# Substitutions in a minibinder against PNO1

The binder covered a patch of the pre-rRNA-processing protein PNO1 where helices bearing aromatic and aliphatic side chains adjoin a sheet with exposed arginines.

Target sequence: MPIRRLCYTRLKSETRRVPVPPHRMSPLKREWINIFGPMTELLGLQVRMNVQRRCVEMRTSELTKDIGALQKGADFVKAFTLGFDVQDAIALLRLDDLYLDSFEIKDVKTLQGDHLSRAIGRIAGQDGKTKFTIENASRTRIVLADTKIHILGSFANIKVAKDAIVSLILGSPPGKVYANLRTVSARMKQRAL

Starting binder, a 63-residue minibinder: MKIRFKFKLSKKQMMQLLDLLVELADIAQKNPELRKELNEILDNTEVWYDGNGIVQIDITFED

Backbone model:
């Protein structure tokens, strides 16, 4: 970039690009109004779907509300690409203390074949009941995408949810995991005041 | 080198514009003989969604 262009680009907005996995492109198209709407209205960003490159691009504008807007927008889109519903992911635009944490089952224990399938089943539970129980007790949202696990919540709440999931992967009975979750959740409520 | 257009569009028109971009990208993917030209057009035509129903289209071309 020549020196003259550098001076002009110093006046330009900052830009961020978030890649979109191929299997999330159709949901992105369907939800596009619900994705770019909050980003433009709440954060003052300009947003572009780059279909060829399979990414969402965003940039600051004169309407951008605060310094953290670009990072919040990027985190929001990232959460959507990982499999979170827009309704859950939108909290990233409104709150400063929410994070995403991701890990794979193999990061905890090497499992293959039927053992891996059973670990996935234990985390989800019958009709998703185990996952739902962990979400409620830890005040998080959890996406289980094949062998990948994504957790949305505060730093402390993510730790609670992650510890519960790790225990299930290592073979702890769900009842023991739930009892521990109830104990930890009760302690967190006492300390929140 | 860059021309900028601003349009006020309805939500329906914004989604129709997205459908057009998706269709052009799909045509480029499926037709190797058109791929280079369409990809250059799509790369040089930036459609930015803004607030208040505004869509900004930036067209870049060589001198």
């Amino acid at each position: 970039m020549p020196i003259r262009r550098l001076c002009y680009t110093r006046l330009k907005s900052e830009t961020r690009r978030v890649p979109v996995p191929p299997h999330r492109m159709s949901p992105l198209k369907r939800e596009w109004i619900n994705i770019f709407g909050p980003m433009t209205e709440l954060l003052g960003l300009q947003v572009r779907m780059n279909v060829q490159r399979r990414c969402v691009e965003m940039r600051t504008s004169e309407l951008t509300k605060d310094i953290g807007a670009l990072q919040k927008g990027a985190d929001f889109v990232k959460a959507f690409t990982l499999g979170f519903d827009v309704q859950d992911a939108i909290a990233l635009l409104r709150l400063d203390d929410l994070y995403l944490d991701s890990f794979e089952i193999k990061d905890v224990k090497t499992l293959q074949g039927d053992h891996l399938s059973r670990a996935i089943g234990r985390i989800a539970g019958q009709d998703g009941k185990t996952k739902f129980t962990i979400e409620n007790a830890s005040r998080t949202r959890i996406v289980l995408a094949d062998t990948k696990i994504h957790i949305l919540g505060s730093f402390a709440n993510i730790k609670v949810a992650k510890d519960a999931i790790v225990s299930l992967i290592l073979g702890s009975p769900p009842g023991k995991v739930y009892a521990n979750l109830r104990t930890v959740s009760a302690r967190m409520k006492q300390r929140a005041l | 080198m860059k021309i900028r257009f601003k349009f006020k569009l309805s939500k329906k028109q914004m989604m129709q514009l997205l459908d057009l971009l998706v269709e052009l990208a799909d045509i480029a993917q499926k037709n190797p003989e058109l791929r280079k030209e369409l990809n250059e057009i799509l790369d040089n035509t930036e459609v930015w969604y803004d607030g208040n129903g505004i869509v900004q289209i930036d067209i870049t071309f060589e001198d």

The binder's first helix lay against target Lys29, Trp32, Ile33, Phe36, Met49 and Val51, and its second met Gln52 and Arg53. Its second strand hydrogen-bonded to the backbone of target Val47.

All structures and outcomes here were computed, and none was measured in an assay. Each variant was made from, and compared with, the best design so far, called the incumbent.

## G51K

Binder Gly51, in the second strand, only grazed target Thr40. Lysine here was predicted to strengthen binding, and the variant became the incumbent. Lys51 packed against target Thr40, Glu41 and Leu63, while binder Asn52 gained a backbone hydrogen bond to Glu41. The long side chain probably covered surface that glycine had left bare.

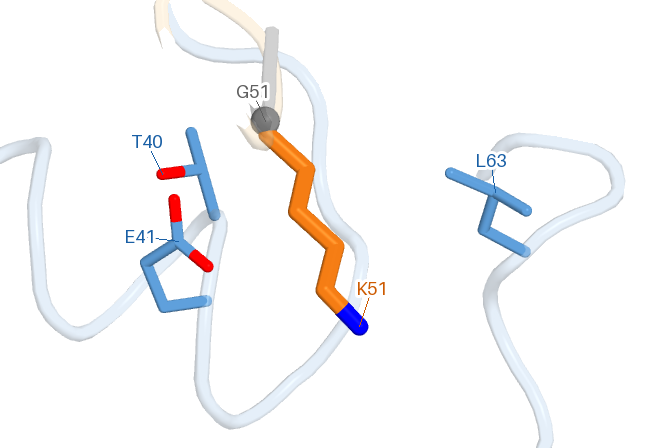
G51K beside target Thr40, Glu41 and Leu63, with the old side chain gray, the new one orange and target residues blue. Each close-up shows one of several predicted models, with close polar atoms joined by dashes; a bond that most other predictions lack is treated as absent in the text.

## K11R/D58E

Binder Lys11 rested on target Ile33, and binder Asp58 formed a salt bridge with target Arg59. The pair was predicted to be neutral and was dropped. Both substitutions kept their charge and their contacts, although binder Gln56 lost a hydrogen bond to target Gln46.

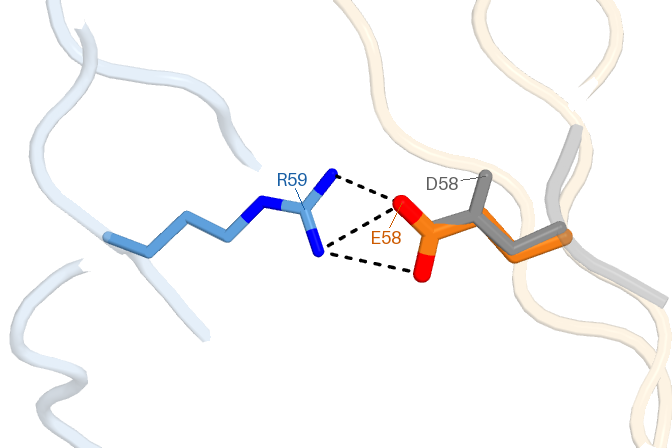
D58E with target Arg59.

## M14F/V22L

In the binder's first helix, Met14 packed on target Phe36, and Val22 on target Lys29 and Val51. Enlarging both was predicted to weaken binding greatly, so the incumbent stayed. The new residues kept those partners, and binder Lys11 and Met15 gained contacts. However, binder Leu18, Ala25 and Tyr49 lost touch with target Lys29, Val51 and Trp32, respectively. The added bulk may have shifted the helix.

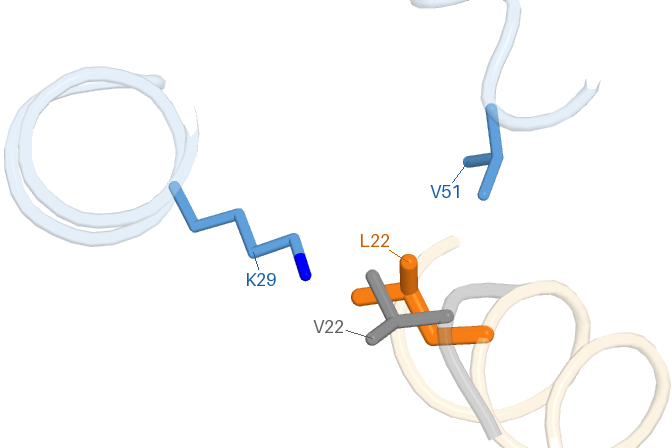
V22L with target Lys29 and Val51.

## L42F/E46G

Binder Leu42 lay against target Gln52, and binder Glu46 against target Arg48. This variant was a far poorer predicted binder and was discarded. It could not be placed reliably on the target, so its contacts are unknown. Phenylalanine might have crowded the interface, or glycine loosened the strand.

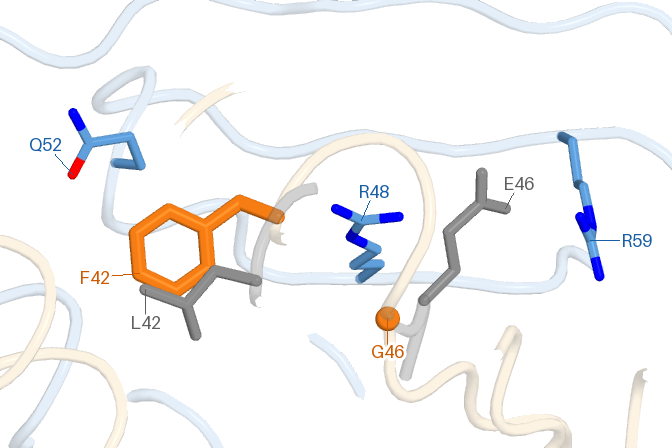
L42F/E46G near target Arg48, Gln52 and Arg59.

## W48A/G53N

Binder Trp48 spread across target Gln46, Val47, Arg48, Glu57, Met58 and Arg59, while Gly53, in a binder loop, brushed target Glu41. The substitutions were predicted to be highly deleterious and were rejected. No dependable model of the complex emerged. Losing the broad indole ring is the likelier cause, though G53N was never tested separately.

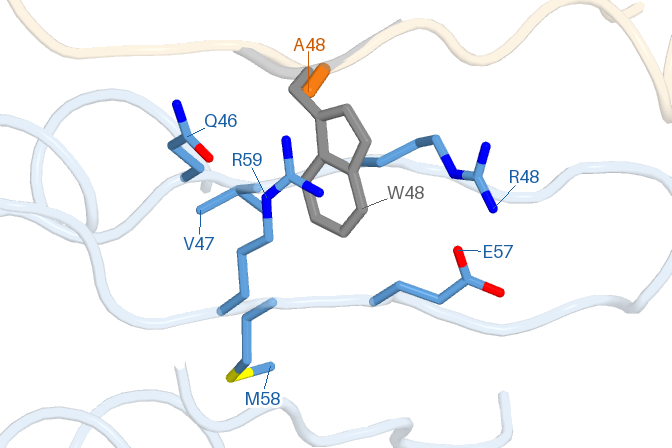
W48A with target Gln46, Val47, Arg48, Glu57, Met58 and Arg59.

## R4I/Y49F

Binder Arg4 sat near the like charge of target Arg59. Binder Tyr49 packed on target Trp32 and Phe36 and hydrogen-bonded to Val47, backbone to backbone. The variant was a better predicted binder and became the incumbent, retaining G51K.

Ile4 made no lasting target contact, and Phe49 kept the tyrosine's contacts. Binder Glu46 gained a salt bridge with target Arg59, and binder Leu42 a backbone hydrogen bond to target Arg48. Relief of charge repulsion may have helped, as may removing a hydroxyl from an aromatic patch, but the two effects were not separated.

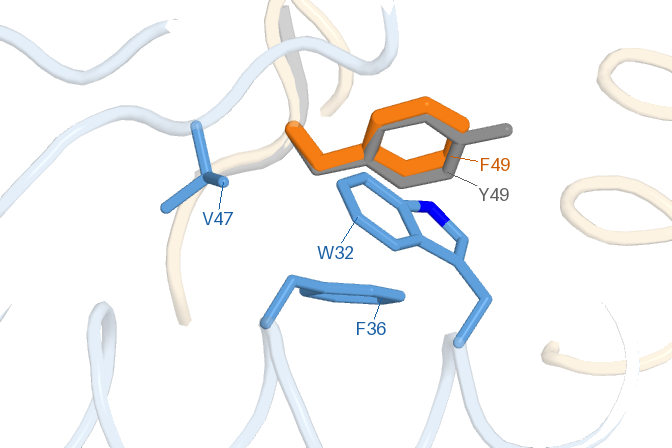
Y49F with target Trp32, Phe36 and Val47.

## D50P

Binder Asp50 packed against target Gln46 and hydrogen-bonded to it. Proline was predicted to impair binding severely and was not kept. Pro50 still touched Gln46, but the hydrogen bond vanished, as did those from binder Asn52 and Gln56 to target Glu41 and Gln46. Proline restricts the backbone and lacks an amide hydrogen, so it probably distorted the strand.

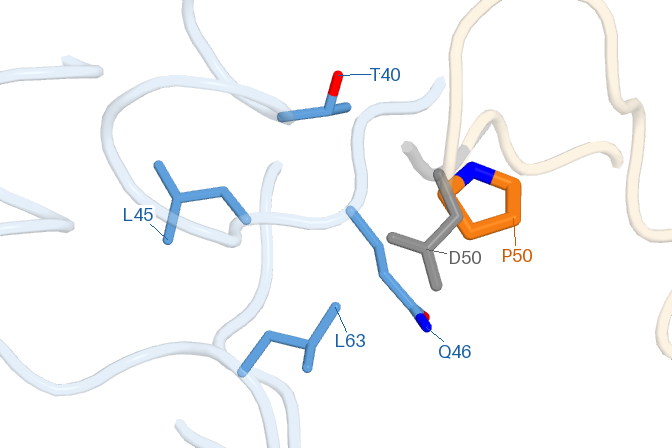
D50P with target Thr40, Leu45, Gln46 and Leu63.

## Q29E/K36E

Neither Gln29 nor Lys36, on the binder's helices, touched the target consistently. Making both acidic left predicted binding about the same, and the incumbent stood. Glu29 only skimmed target Arg54 and Glu36 found no partner, so the new charges apparently lay too far out to matter.

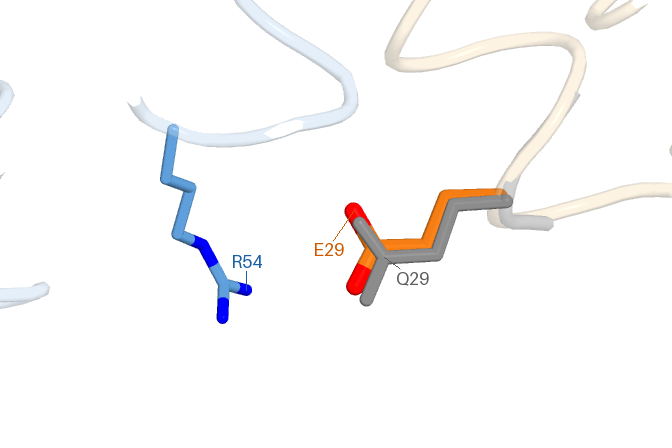
Q29E near target Arg54.

## D43P

Binder Asp43, in the second helix, hydrogen-bonded to target Gln52 and formed a salt bridge with Arg53. Proline was predicted to weaken binding and was rejected. Pro43 made no persistent contact, binder Leu42 let go of target Arg48 and Gln52, and binder Val22 left target Val51. The cost could reflect lost polar bonds, a disturbed helix, or both.

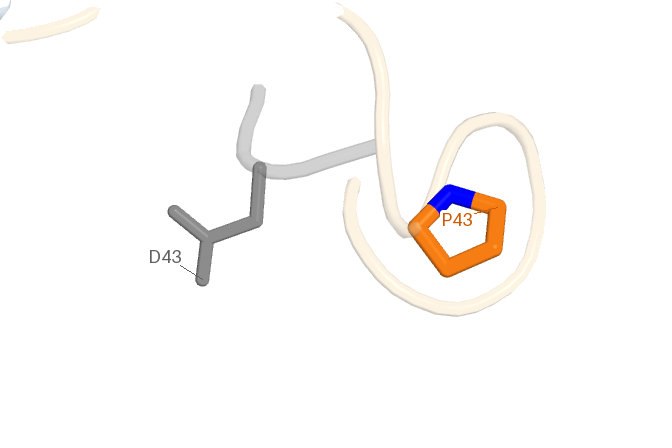
D43P, with the old binder superimposed on the new pose and no target residue near enough to draw.

## D50L

Leucine replaced binder Asp50, the hydrogen-bonding partner of target Gln46. The substitution was predicted to be neutral and was not adopted. Leu50 packed on Gln46 without the hydrogen bond, and binder Leu42, Glu46 and Gln56 also lost polar contacts. The aspartate thus seemed dispensable, which points to backbone geometry as proline's problem here.

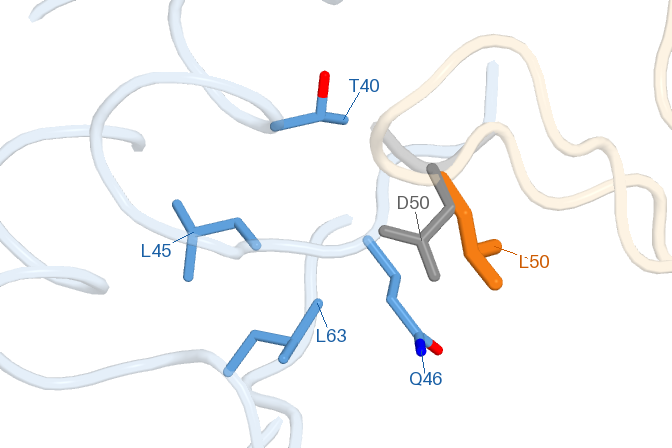
D50L with target Thr40, Leu45, Gln46 and Leu63.

## L18F/D50L

Binder Leu18 packed on target Trp32 and Met49, and binder Asp50 on target Gln46. Changing both made little difference to predicted binding, so the incumbent remained. Leu50 again touched Gln46, and Phe18 additionally reached target Leu28 and Lys29. Losses may have offset the wider contact, including binder Val22's packing on target Val51 and binder Asp43's salt bridge with target Arg53.

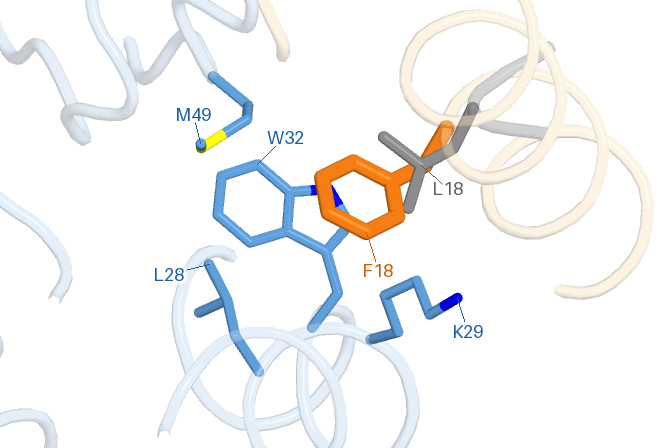
L18F with target Leu28, Lys29, Trp32 and Met49.

## M15Q/L18F

Binder Met15 lay on target Ile33, a helical turn from binder Leu18 on target Trp32 and Met49. This variant was neither a better nor a poorer predicted binder and was set aside. Gln15 hydrogen-bonded to the backbone of target Lys29, and Phe18 again reached further, but binder Lys11 and Val22 lost their packing. The helix seemed to trade some contacts for others.

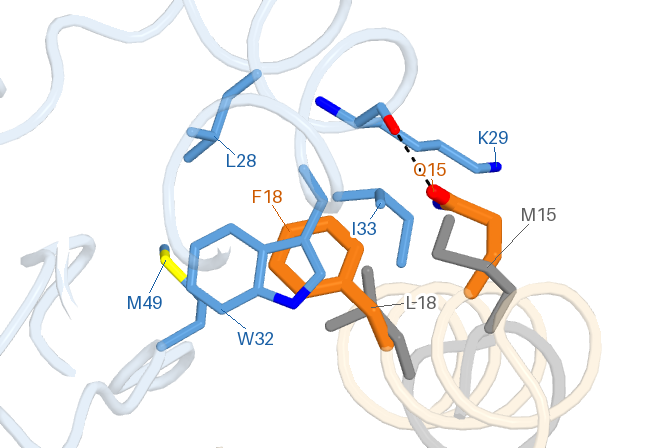
M15Q/L18F with target Leu28, Lys29, Trp32, Ile33 and Met49.

## K11E/M14Q

Binder Lys11 and Met14 covered target Ile33 and Phe36, respectively. The pair was predicted to be neutral and was not retained. Glu11 still packed on Ile33, whereas Gln14 only grazed Ile33 and Phe36. Close hydrophobic packing at position 14 therefore appeared unnecessary.

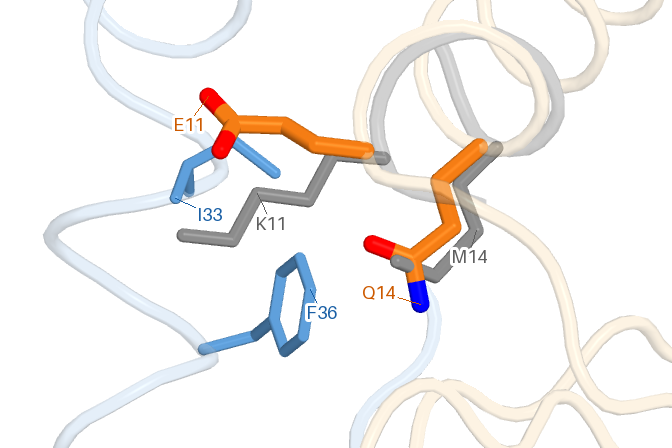
K11E/M14Q with target Ile33 and Phe36.

## M15Q/V22L

Binder Met15 touched target Ile33, and binder Val22 touched target Lys29 and Val51. Predicted binding was essentially unchanged, and the incumbent held. Gln15 again bonded to the Lys29 backbone, and Leu22 kept the valine's partners. Binder Asn39 and Asp43 gained hydrogen bonds to target Gln52, while binder Asp43 and Glu46 lost their salt bridges. Tolerance of Leu22 here casts suspicion on M14F in the earlier pair, although the surrounding sequence differed.

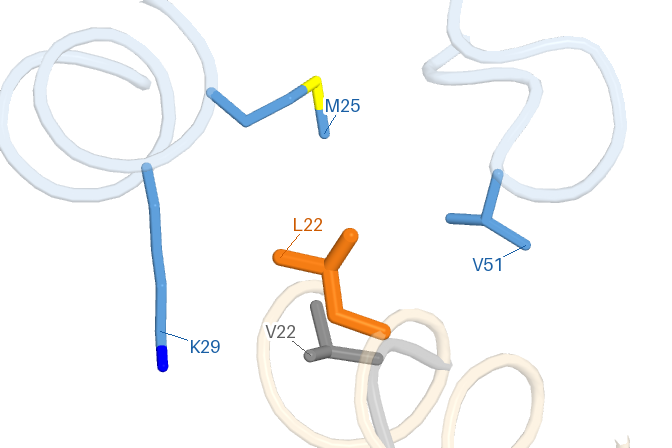
V22L with target Met25, Lys29 and Val51.

## K6L

Binder Lys6, in the first strand, had no regular target partner. Leucine was predicted to be neutral and was dropped. It found no partner either, suggesting that this position lay outside the interface.

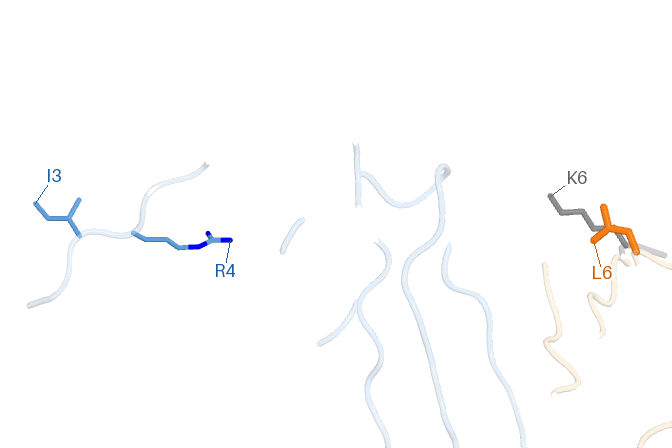
K6L near target Ile3 and Arg4.

## K2R

Binder Lys2 sat near the positive charge of target Arg59. Arginine was predicted neither to improve nor to impair binding and was not kept. It preserved the charge and only brushed target Tyr8 and Arg10, probably too lightly to matter.

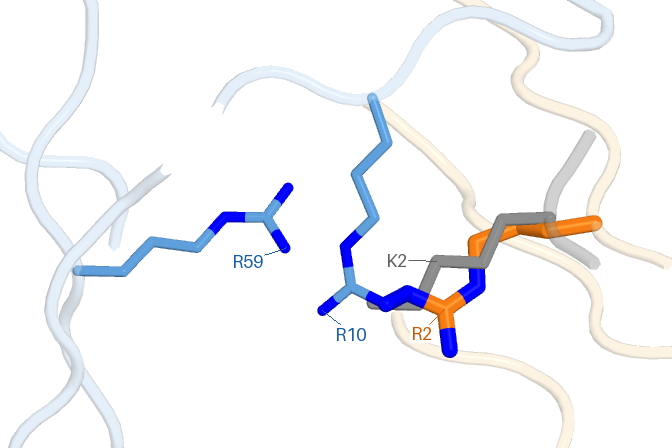
K2R near target Arg10 and Arg59.

## F5Y

Binder Phe5 made no sustained contact with the target. Tyrosine left predicted binding much as it was, so the incumbent stayed. The added hydroxyl gained no lasting target partner.

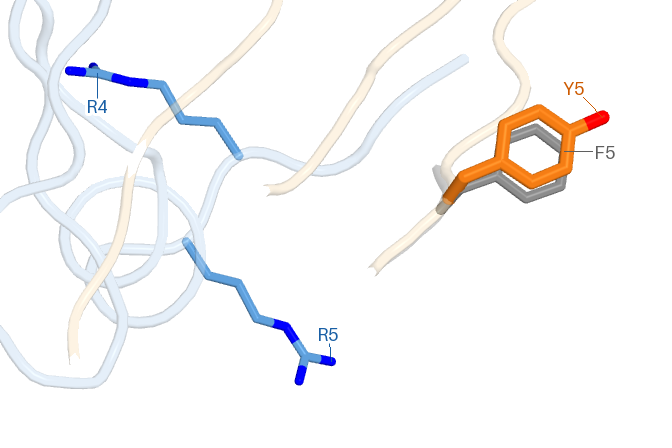
F5Y near target Arg4 and Arg5.

## K11E

Binder Lys11, which packed on target Ile33, underwent charge reversal alone. This was predicted to be neutral and was not carried forward. Glutamate packed on Ile33 as lysine and arginine had, suggesting that the contact used the side chain's hydrocarbon portion regardless of charge.

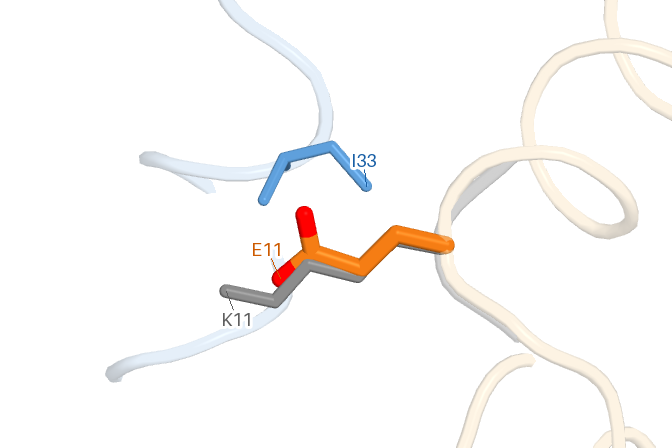
K11E with target Ile33.

## The final design

The best design carried R4I/Y49F/G51K. It was a better predicted binder than the starting design, and its interface was modelled with confidence.

Final sequence: MKIIFKFKLSKKQMMQLLDLLVELADIAQKNPELRKELNEILDNTEVWFDKNGIVQIDITFED

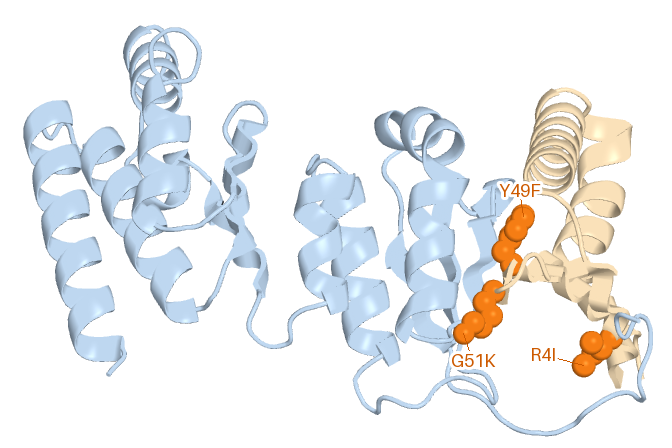
The final complex, with the target pale blue, the binder pale orange and side chains that differ from the start as orange spheres.

## What PNO1 wants from a binder

The predictions favored an interface built around the binder's second strand. There, a large aromatic at position 48 covered the target's sheet, and phenylalanine at 49 met target Trp32 and Phe36 while pairing with the Val47 backbone. Position 51 did better with a long side chain, lysine, reaching target Thr40, Glu41 and Leu63.

Around this core, the favored design placed acidic residues at 43, 46 and 58 against target Arg53 and Arg59, although the bridges from 43 and 46 could be lost at little predicted cost. It also had an uncharged residue at 4, adopted together with Phe49. Hydrophobic residues at binder positions 18 and 22 covered target Trp32, Met49 and Val51, while 11 and 15 tolerated varied polar side chains.

The predictions argued against proline at 43 or 50, and against the pairs M14F/V22L, L42F/E46G and W48A/G53N, whose individual contributions remained unresolved. The substitutions tried at peripheral positions 2, 5, 6, 29 and 36 offered no predicted gain.